# Nanobody mutations at the surface of a DUF736 protein

Target, a DUF736 domain-containing protein from Hyphomicrobiales: MTELSNFIRFNEDGTLSGNIASIAYDIDVAGEPYTSTNKDAPVYRIFAKSPRGRRVELGGIWKKKNQNGGDYLSLSVSTGHGRLNANLGRYPGQDDEDLMAVIPWD

Starting nanobody: QVQLVESGGGMVQPGGSLRLSCAASGFKFSYRWMSWVRRAPGKGPEWVSTIFLSNSDPSYADSVKGRFTISRDNAKNTLYLQMNSLKPEDTALYYCATSRYISSSHFNHWGQGTQVTVSS

Predicted complex (target, then binder):
């Protein structure tokens, strides 16, 4: 069975779980909705555990508009090896519609 | 157990207004994307509007933009749709729906619907 990487799963309880991975890092992440009056704030905050198990906020997920006016989600997090900016899209080869791929901008 | 119960539908003349409500229970309402979807006679589902958090603007289908306003009251676990300037083509069964992420076509749970009829 293949382990998933570079994904965000939208859980039933409204939290997120996922992973970001590259040659330099492999980080399991968690997330939760973020209620704010600031329109520039993310809709989700994203966290990971430090090597000693501390909860560290890495960044967030924002709601954005594409060129056609449709909504999508964008992720921006600090990995400790640079900032990852990505869009969330349908995870290829999976039937779970609540599972999204982390698709880097570059 | 997730429950979504719509109310507030009825008959109204063209140009009139209605306010729909959806009472939600069985899940953390404040964490969920909430949507209105409608089904006209003989047609498939048509997404109408979606709302999430206060720091993101609601989204609307082009056919209702400027006439309908979605809102939510998280303290009362209630979703609303204010419908103004109603047209005969707005006649449909209106459903409250919820999803785990933003979507106009995939919804995890649906209500039973409330009928809106716009006719002279």
């Amino acid at each position: 069975m293949t382990e998933l990487s570079n994904f965000i799963r939208f859980n039933e309880d409204g939290t997120l779980s996922g992973n970001i991975a590259s040659i330099a890092y492999d980080i399991d992440v968690a997330g939760e909705p973020y209620t704010s009056t600031n329109k520039d704030a993310p809709v989700y905050r994203i966290f990971a555990k430090s090597p000693r198990g501390r909860r560290v906020e890495l960044g967030g997920i924002w709601k954005k508009k594409n060129q056609n006016g449709g909504d999508y989600l964008s992720l921006s997090v600090s990995t400790g090896h640079g900032r990852l900016n990505a869009n969330l899209g349908r995870y290829p080869g999976q039937d779970d519609e609540d599972l999204m791929a982390v698709i880097p901008w570059d | 157990q997730v429950q979504l119960v719509e109310s507030g539908g009825g008959m109204v003349q063209p140009g009139g207004s209605l306010r729909l409500s959806c009472a939600a229970s069985g899940f953390k309402f404040s964490y969920r994307w909430m949507s209105w979807v409608r089904r006209a006679p003989g047609k498939g589902p048509e997404w109408v509007s979606t709302i999430f958090l206060s720091n993101s603007d609601p989204s609307y289908a082009d056919s209702v933009k400027g006439r309908f306003t979605i809102s939510r009251d998280n303290a009362k676990n209630t979703l609303y749709l204010q419908m103004n300037s109603l047209k005969p083509e707005d006649t449909a069964l209106y459903y409250c729906a919820t999803s785990r992420y933003i979507s106009s076509s995939h919804f995890n749970h649906w209500g039973q619907g409330t009928q809106v009829t716009v006719s002279s």

The target site combines acidic residues (Glu12, Asp71, Glu97, Asp98), nonpolar patches (Phe10, Pro33, Val43, Leu73, Met100) and Lys63. Both chains are numbered sequentially, and residues belong to the nanobody unless marked as the target's. All structures and binding outcomes here are computed, not measured. Each candidate is made from and compared with the reference, the best design so far.

## Y31N, S56W and N108Y

Tyr31 lies against target Gly14 and Pro33, Ser56 touches target Lys63, and Asn108 hydrogen-bonds to target Asp98. With all three replaced, predicted affinity decreases sharply. No reliable complex emerges, leaving the cause unclear.

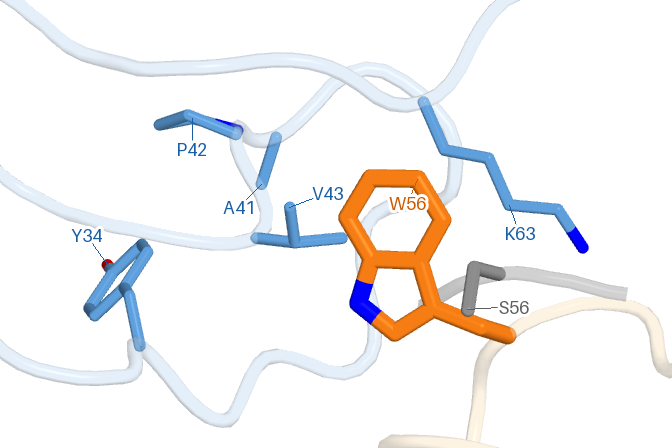
S56W is overlaid on the reference pose, old side chain gray and new orange, with target residues including Val43 and Lys63 in blue. Each close-up shows one of several predicted models, with close polar atoms joined by dashes; a bond that most other predictions lack is treated as absent in the text.

## R32I, F52I and Y101F

Arg32 forms a salt bridge with target Glu12, Phe52 covers target Pro33, Val43 and Tyr44, and Tyr101 hydrogen-bonds to the target Glu97 backbone. The mutations reduce predicted binding. Both polar links disappear and Ile52 touches target Lys63 instead; any of these changes could contribute.

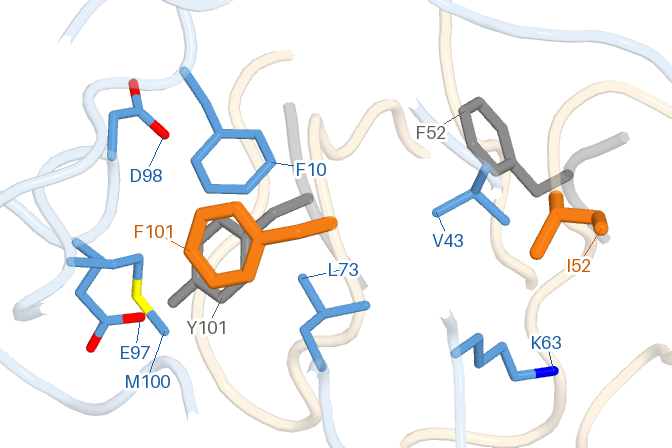
Y101F and F52I are shown with target Phe10, Val43, Lys63 and Glu97.

## S59K and I102L

Ser59 hydrogen-bonds to target Lys63 and Asp71, which Ile102 also touches. This pair is predicted to be strongly deleterious. The pose is uncertain, although Lys59 might repel target Lys63.

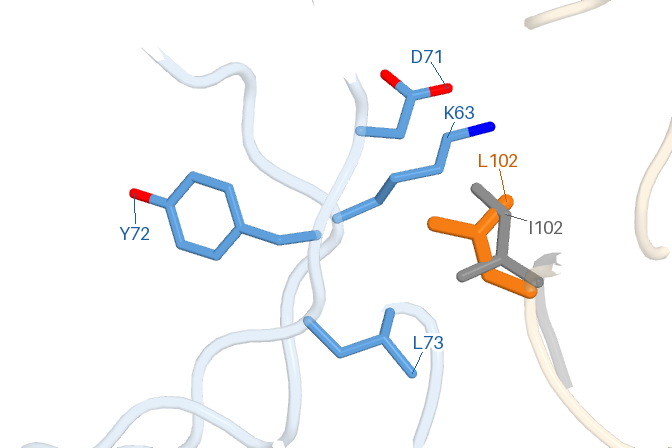
I102L appears beside target Lys63, Asp71 and Leu73.

## D57E and R100Q

The Asp57 backbone hydrogen-bonds to target Lys63, while Arg100 pairs with target Glu12 and Asp98. The modelled interaction gets much weaker, with no dependable pose. Neutral glutamine cannot form arginine's salt bridges, a plausible cost.

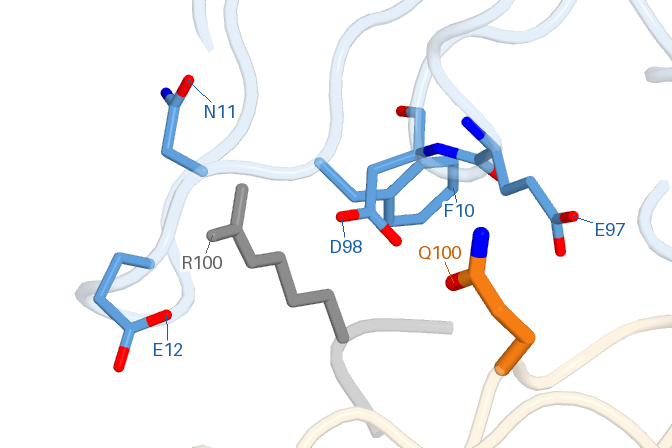
R100Q is overlaid on the reference pose near target Glu12 and Asp98.

## R32D, S54Y and R100K

Both arginines pair with target Glu12, and Ser54 hydrogen-bonds to the target Ser36 backbone. Predicted binding is greatly reduced in this candidate. Its placement is unresolved, but Asp32 could turn attraction to target Glu12 into repulsion.

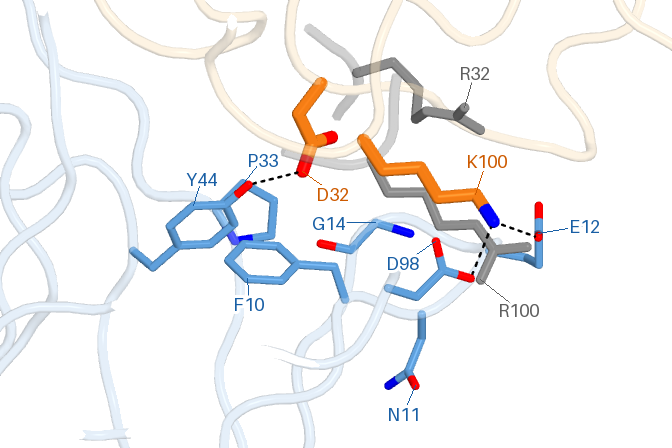
R100K and R32D are drawn with target Glu12 and Asp98.

## D57W, S59N and Y101N

Asp57 and Ser59 hydrogen-bond to target Lys63, while Tyr101 rests against target Phe10, Glu97, Asp98 and Met100. Predicted affinity increases, and this candidate becomes the reference. Trp57 lies along target Lys63, Lys64 and Lys65, Asn59 bonds to target Asp71, and Asn101 adds a hydrogen bond to target Asp98. Either the added packing or the new polar contact may help.

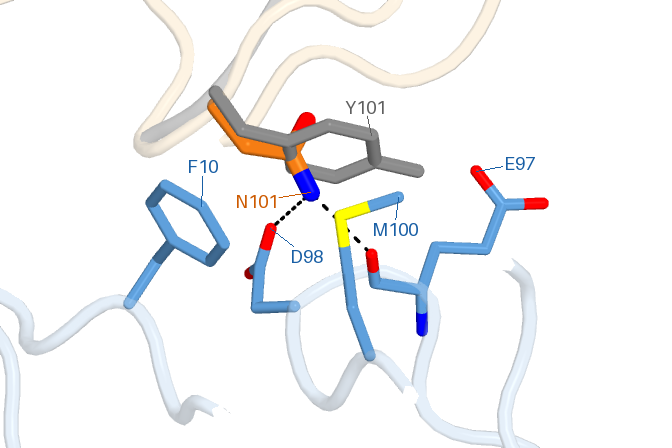
Y101N is shown among target Phe10, Glu97, Asp98 and Met100.

## L53Q and W57Q

Leu53 touches target Val43, and Trp57 covers the target's lysine stretch. The two glutamines are predicted to be beneficial and are carried forward. Gln53 hydrogen-bonds to target Thr35, while Gln57 keeps the backbone bond to target Lys63, suggesting that the tryptophan ring is dispensable.

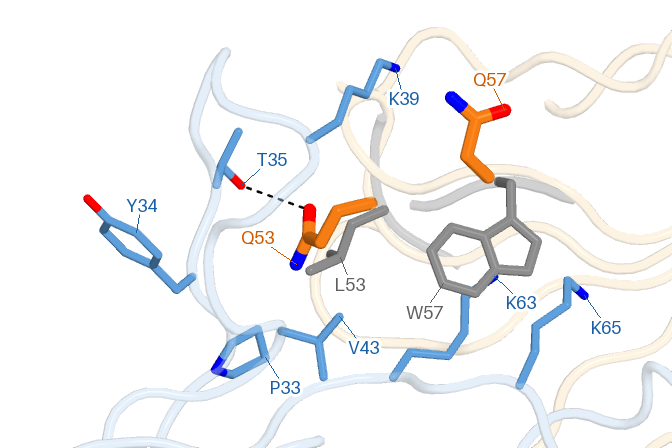
W57Q and L53Q appear with target Thr35, Val43 and Lys63.

## Y31T, F52Y and N101S

Tyr31 and Phe52 both contact target Pro33, and Asn101 hydrogen-bonds to the target Glu97 backbone. Predicted affinity decreases steeply. Without a trustworthy pose, contacts cannot explain the loss.

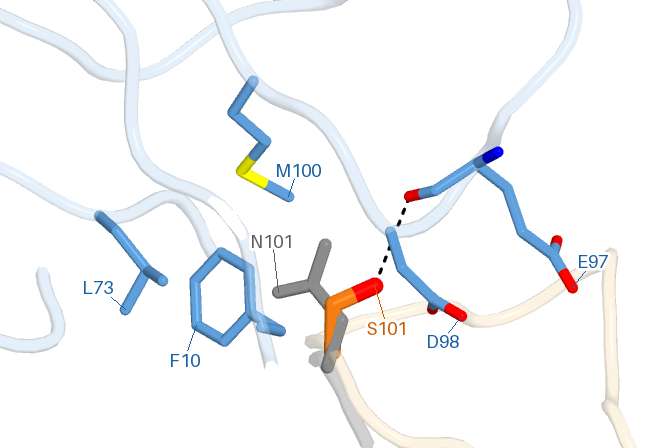
N101S is drawn near target Phe10 and Glu97.

## R100K, N101Y and H106R

Arg100 bridges target Glu12 and Asp98, while Asn101 and His106 contact target Glu97. The combination is predicted to diminish binding greatly. Lys100 keeps both salt bridges and Arg106 gains one, so charge pairing alone seems insufficient. Lost packing against target Asn11 and Leu73 may matter.

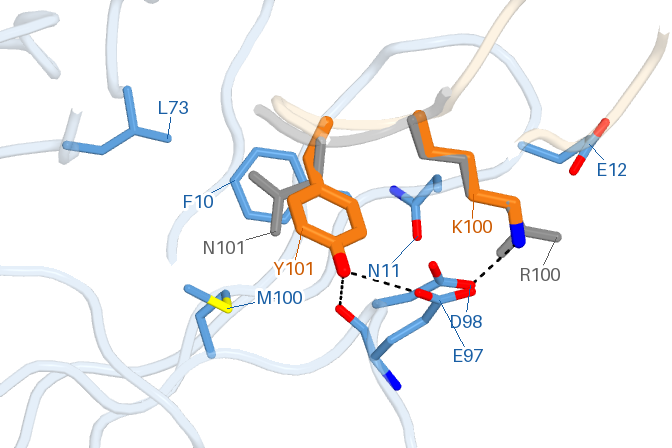
R100K and N101Y are shown with target Phe10, Glu12 and Asp98.

## N101G, I102P and S104Q

Asn101 contacts target Phe10 and Glu97, Ile102 touches target Lys63, Asp71 and Leu73, and Ser104 has no consistent partner. Predicted binding is improved, giving a new reference. Pro102 settles against target Phe10, Leu73 and Met100, Gly101 only grazes the surface, and Gln104 stays free. Glycine may give proline room to reach this nonpolar patch.

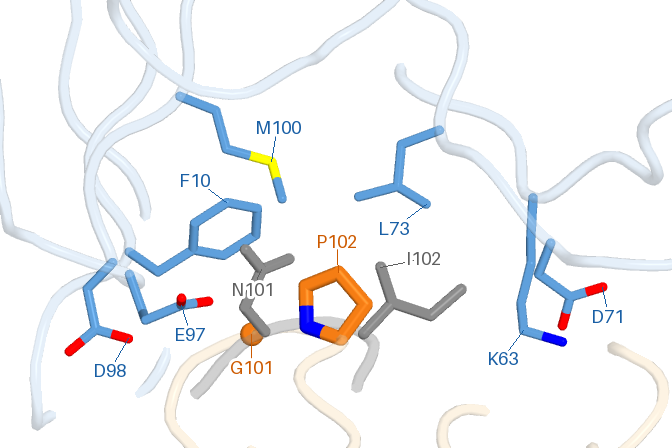
I102P and N101G appear beside target Phe10, Leu73 and Met100.

## Y31W, S56A, N59S and H106R

Tyr31 touches target Gly14 and Pro33, Ser56 makes little contact, Asn59 bonds to target Lys63 and Asp71, and His106 bonds to target Glu97. The modelled interaction gets stronger, and all four mutations are kept. Trp31 additionally reaches target Thr15 and Glu32, Ala56 meets target Lys63, and Ser59 and Arg106 retain their predecessors' partners. Broader packing plausibly contributes.

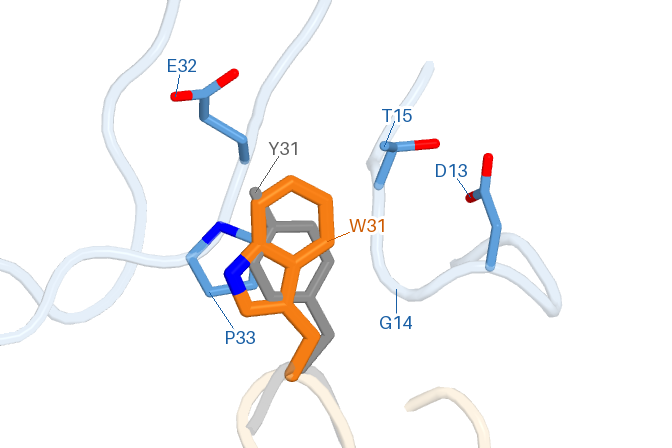
Y31W is shown with target Gly14, Thr15, Glu32 and Pro33.

## W31Y, Q57N and R106H

Trp31 spans target Gly14, Thr15, Glu32 and Pro33, Gln57 bonds to target Lys63, and Arg106 touches target Glu97. A large decrease in predicted affinity follows. Although Asn57 gains contacts, Tyr31 misses target Thr15 and Glu32, consistent with a preference for the larger ring.

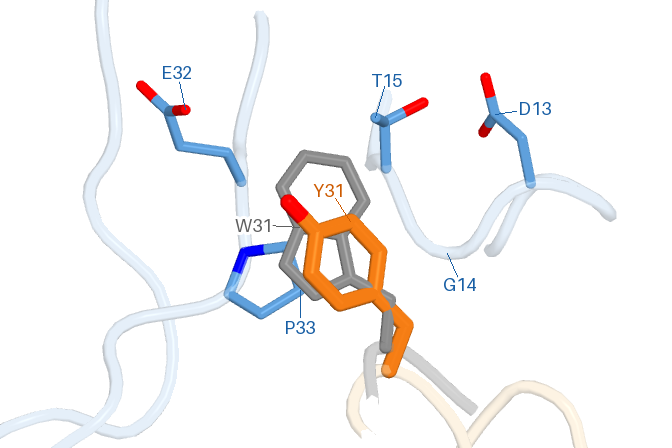
W31Y is drawn beside target Thr15, Glu32 and Pro33.

## G101V, R106H and N108D

Gly101 and Asn108 lightly brush target Asp98, and Arg106 rests on target Glu97. These mutations are predicted to be highly deleterious. Val101 gains nonpolar contacts, but Asp108 puts negative charge beside target Asp98 and Arg32 loses its salt bridge, suggesting an electrostatic penalty.

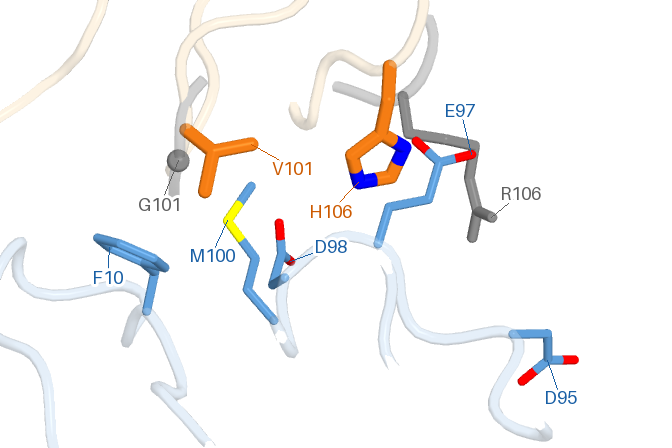
G101V and R106H appear with target Phe10, Glu97 and Met100.

## W33Q and Q53I

Trp33 hydrogen-bonds to target Tyr44 and lies against target Lys63 and Leu73; Gln53 touches target Tyr34 and Val43. Predicted binding is severely reduced. Ile53 shifts to target Pro33 and Tyr44, while Gln33 finds no lasting partner, probably because it lacks tryptophan's broad surface.

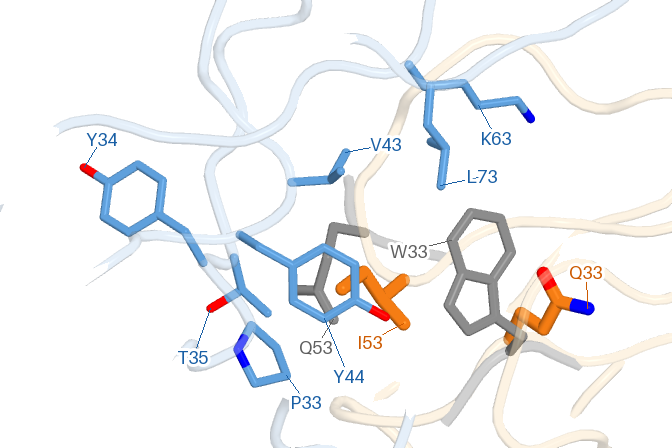
Q53I and W33Q are shown near target Pro33, Tyr44 and Leu73.

## W31L, N55Y, S105H and H109N

Trp31 covers the patch around target Pro33, and Asn55 bonds to the backbone of target Ser36, Ala41 and Pro42. Ser105 and His109 bond to target Glu97 and Glu12, respectively. The candidate's modelled interaction is far weaker. Leu31 reaches only target Gly14, and of those hydrogen bonds only the one to target Ser36 survives, so several losses probably accumulate.

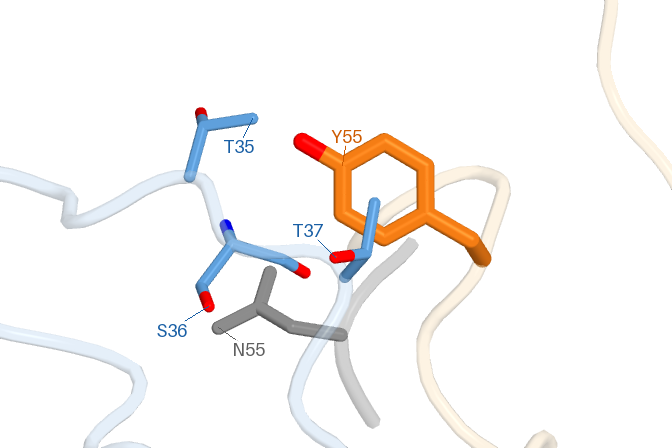
N55Y is shown with target Thr35, Ser36 and Thr37, with the reference overlaid on the new pose.

## Q57W, P58W and S103H

The Gln57 backbone bonds to target Lys63, Pro58 skims the surface, and Ser103 bonds to target Glu97. Predicted affinity decreases markedly. Trp57 gains packing, but both hydrogen bonds vanish and Trp33 leaves target Lys63 and Leu73. The added bulk may disturb the fit.

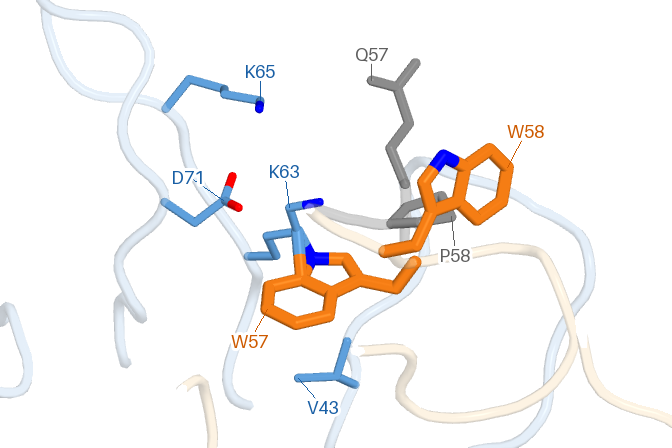
Q57W and P58W appear beside target Val43, Lys63 and Asp71.

## Q57E and G101M

Gln57 bonds to target Lys63, and Gly101 sits loosely by target Phe10 and Asp98. Together the mutations are predicted to diminish binding. Glu57 preserves the backbone bond. Met101 contacts target Phe10 while Pro102 loses it, suggesting competition for the same surface.

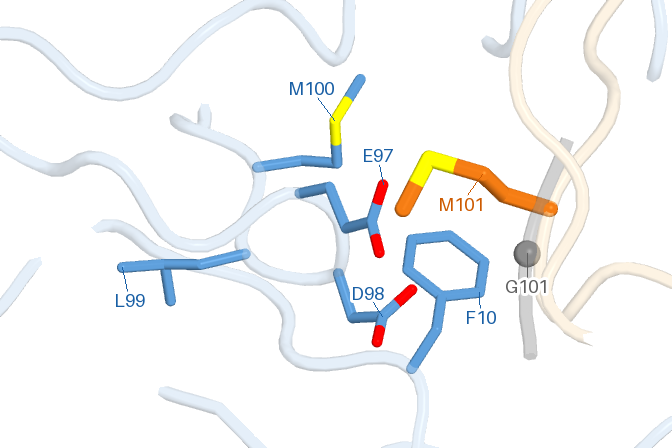
G101M is drawn with target Phe10, Asp98 and Met100.

## F52R, S59I, R100L and R106K

Phe52 covers the patch around target Val43, Ser59 bonds to target Lys63 and Asp71, and both arginines meet acidic target loops. Predicted binding is drastically reduced. No convincing pose results, possibly because charge enters a nonpolar patch while polar partners become hydrophobic.

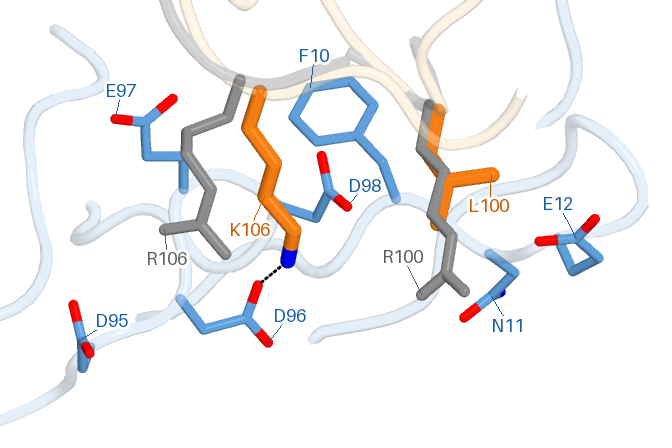
R100L and R106K are shown with target Glu12, Glu97 and Asp98.

## F52Y, S59F and G101S

Phe52 contacts target Pro33, Val43 and Tyr44, Ser59 bonds to target Lys63 and Asp71, and Gly101 grazes target Phe10. The modelled interaction weakens greatly. The pose shifts, placing Tyr52 against target Pro33 and Thr35. Phe59 cannot make serine's hydrogen bonds, which may contribute to the displacement.

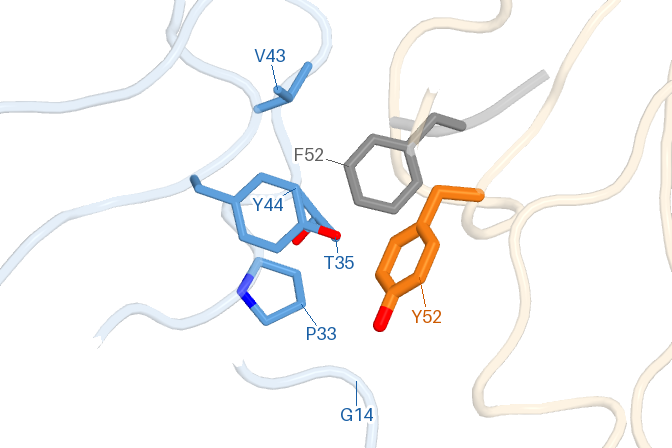
F52Y appears with target Pro33, Thr35, Val43 and Tyr44.

## The resulting design

The best design carries Y31W, L53Q, S56A, D57Q, Y101G, I102P, S104Q and H106R. Its interface is modelled with confidence, and its predicted binding is much improved over the start.

Final sequence: QVQLVESGGGMVQPGGSLRLSCAASGFKFSWRWMSWVRRAPGKGPEWVSTIFQSNAQPSYADSVKGRFTISRDNAKNTLYLQMNSLKPEDTALYYCATSRGPSQSRFNHWGQGTQVTVSS

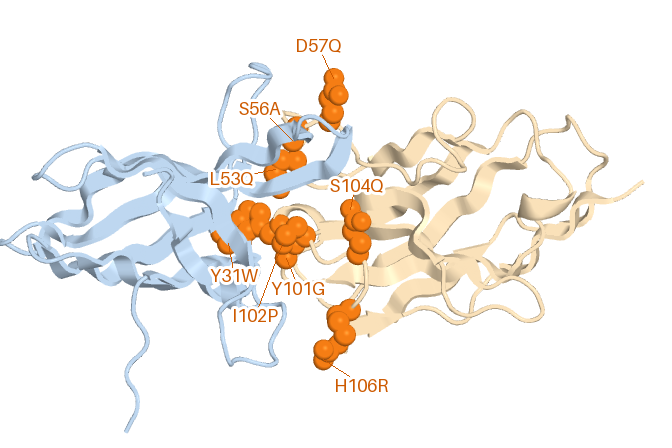
The final complex shows the target in pale blue, the nanobody in pale orange and the mutated side chains as orange spheres.

## What the predictions favor

Every candidate combines mutations, so preferences at single positions are inferences. The predictions favor an aromatic core of Trp31, Trp33 and Phe52 across target Pro33, Val43, Tyr44 and Leu73. Beside it, they favor a compact Gly101 and Pro102 pair, with proline covering target Phe10 and Met100.

The acidic target loops appear to suit Arg32, Arg100 and Arg106, supported by hydrogen bonds from Ser103, Ser105 and His109. Small polar residues fit elsewhere: Asn55 against the target backbone, and Ser59 at target Lys63 and Asp71. Position 57 contributes mainly through its backbone.

The predictions disfavor candidates that shrink the core aromatics, replace Arg32 or Arg100, crowd Pro102, put bulky residues at 55 or 59, or bring negative charge near target Glu12 or Asp98.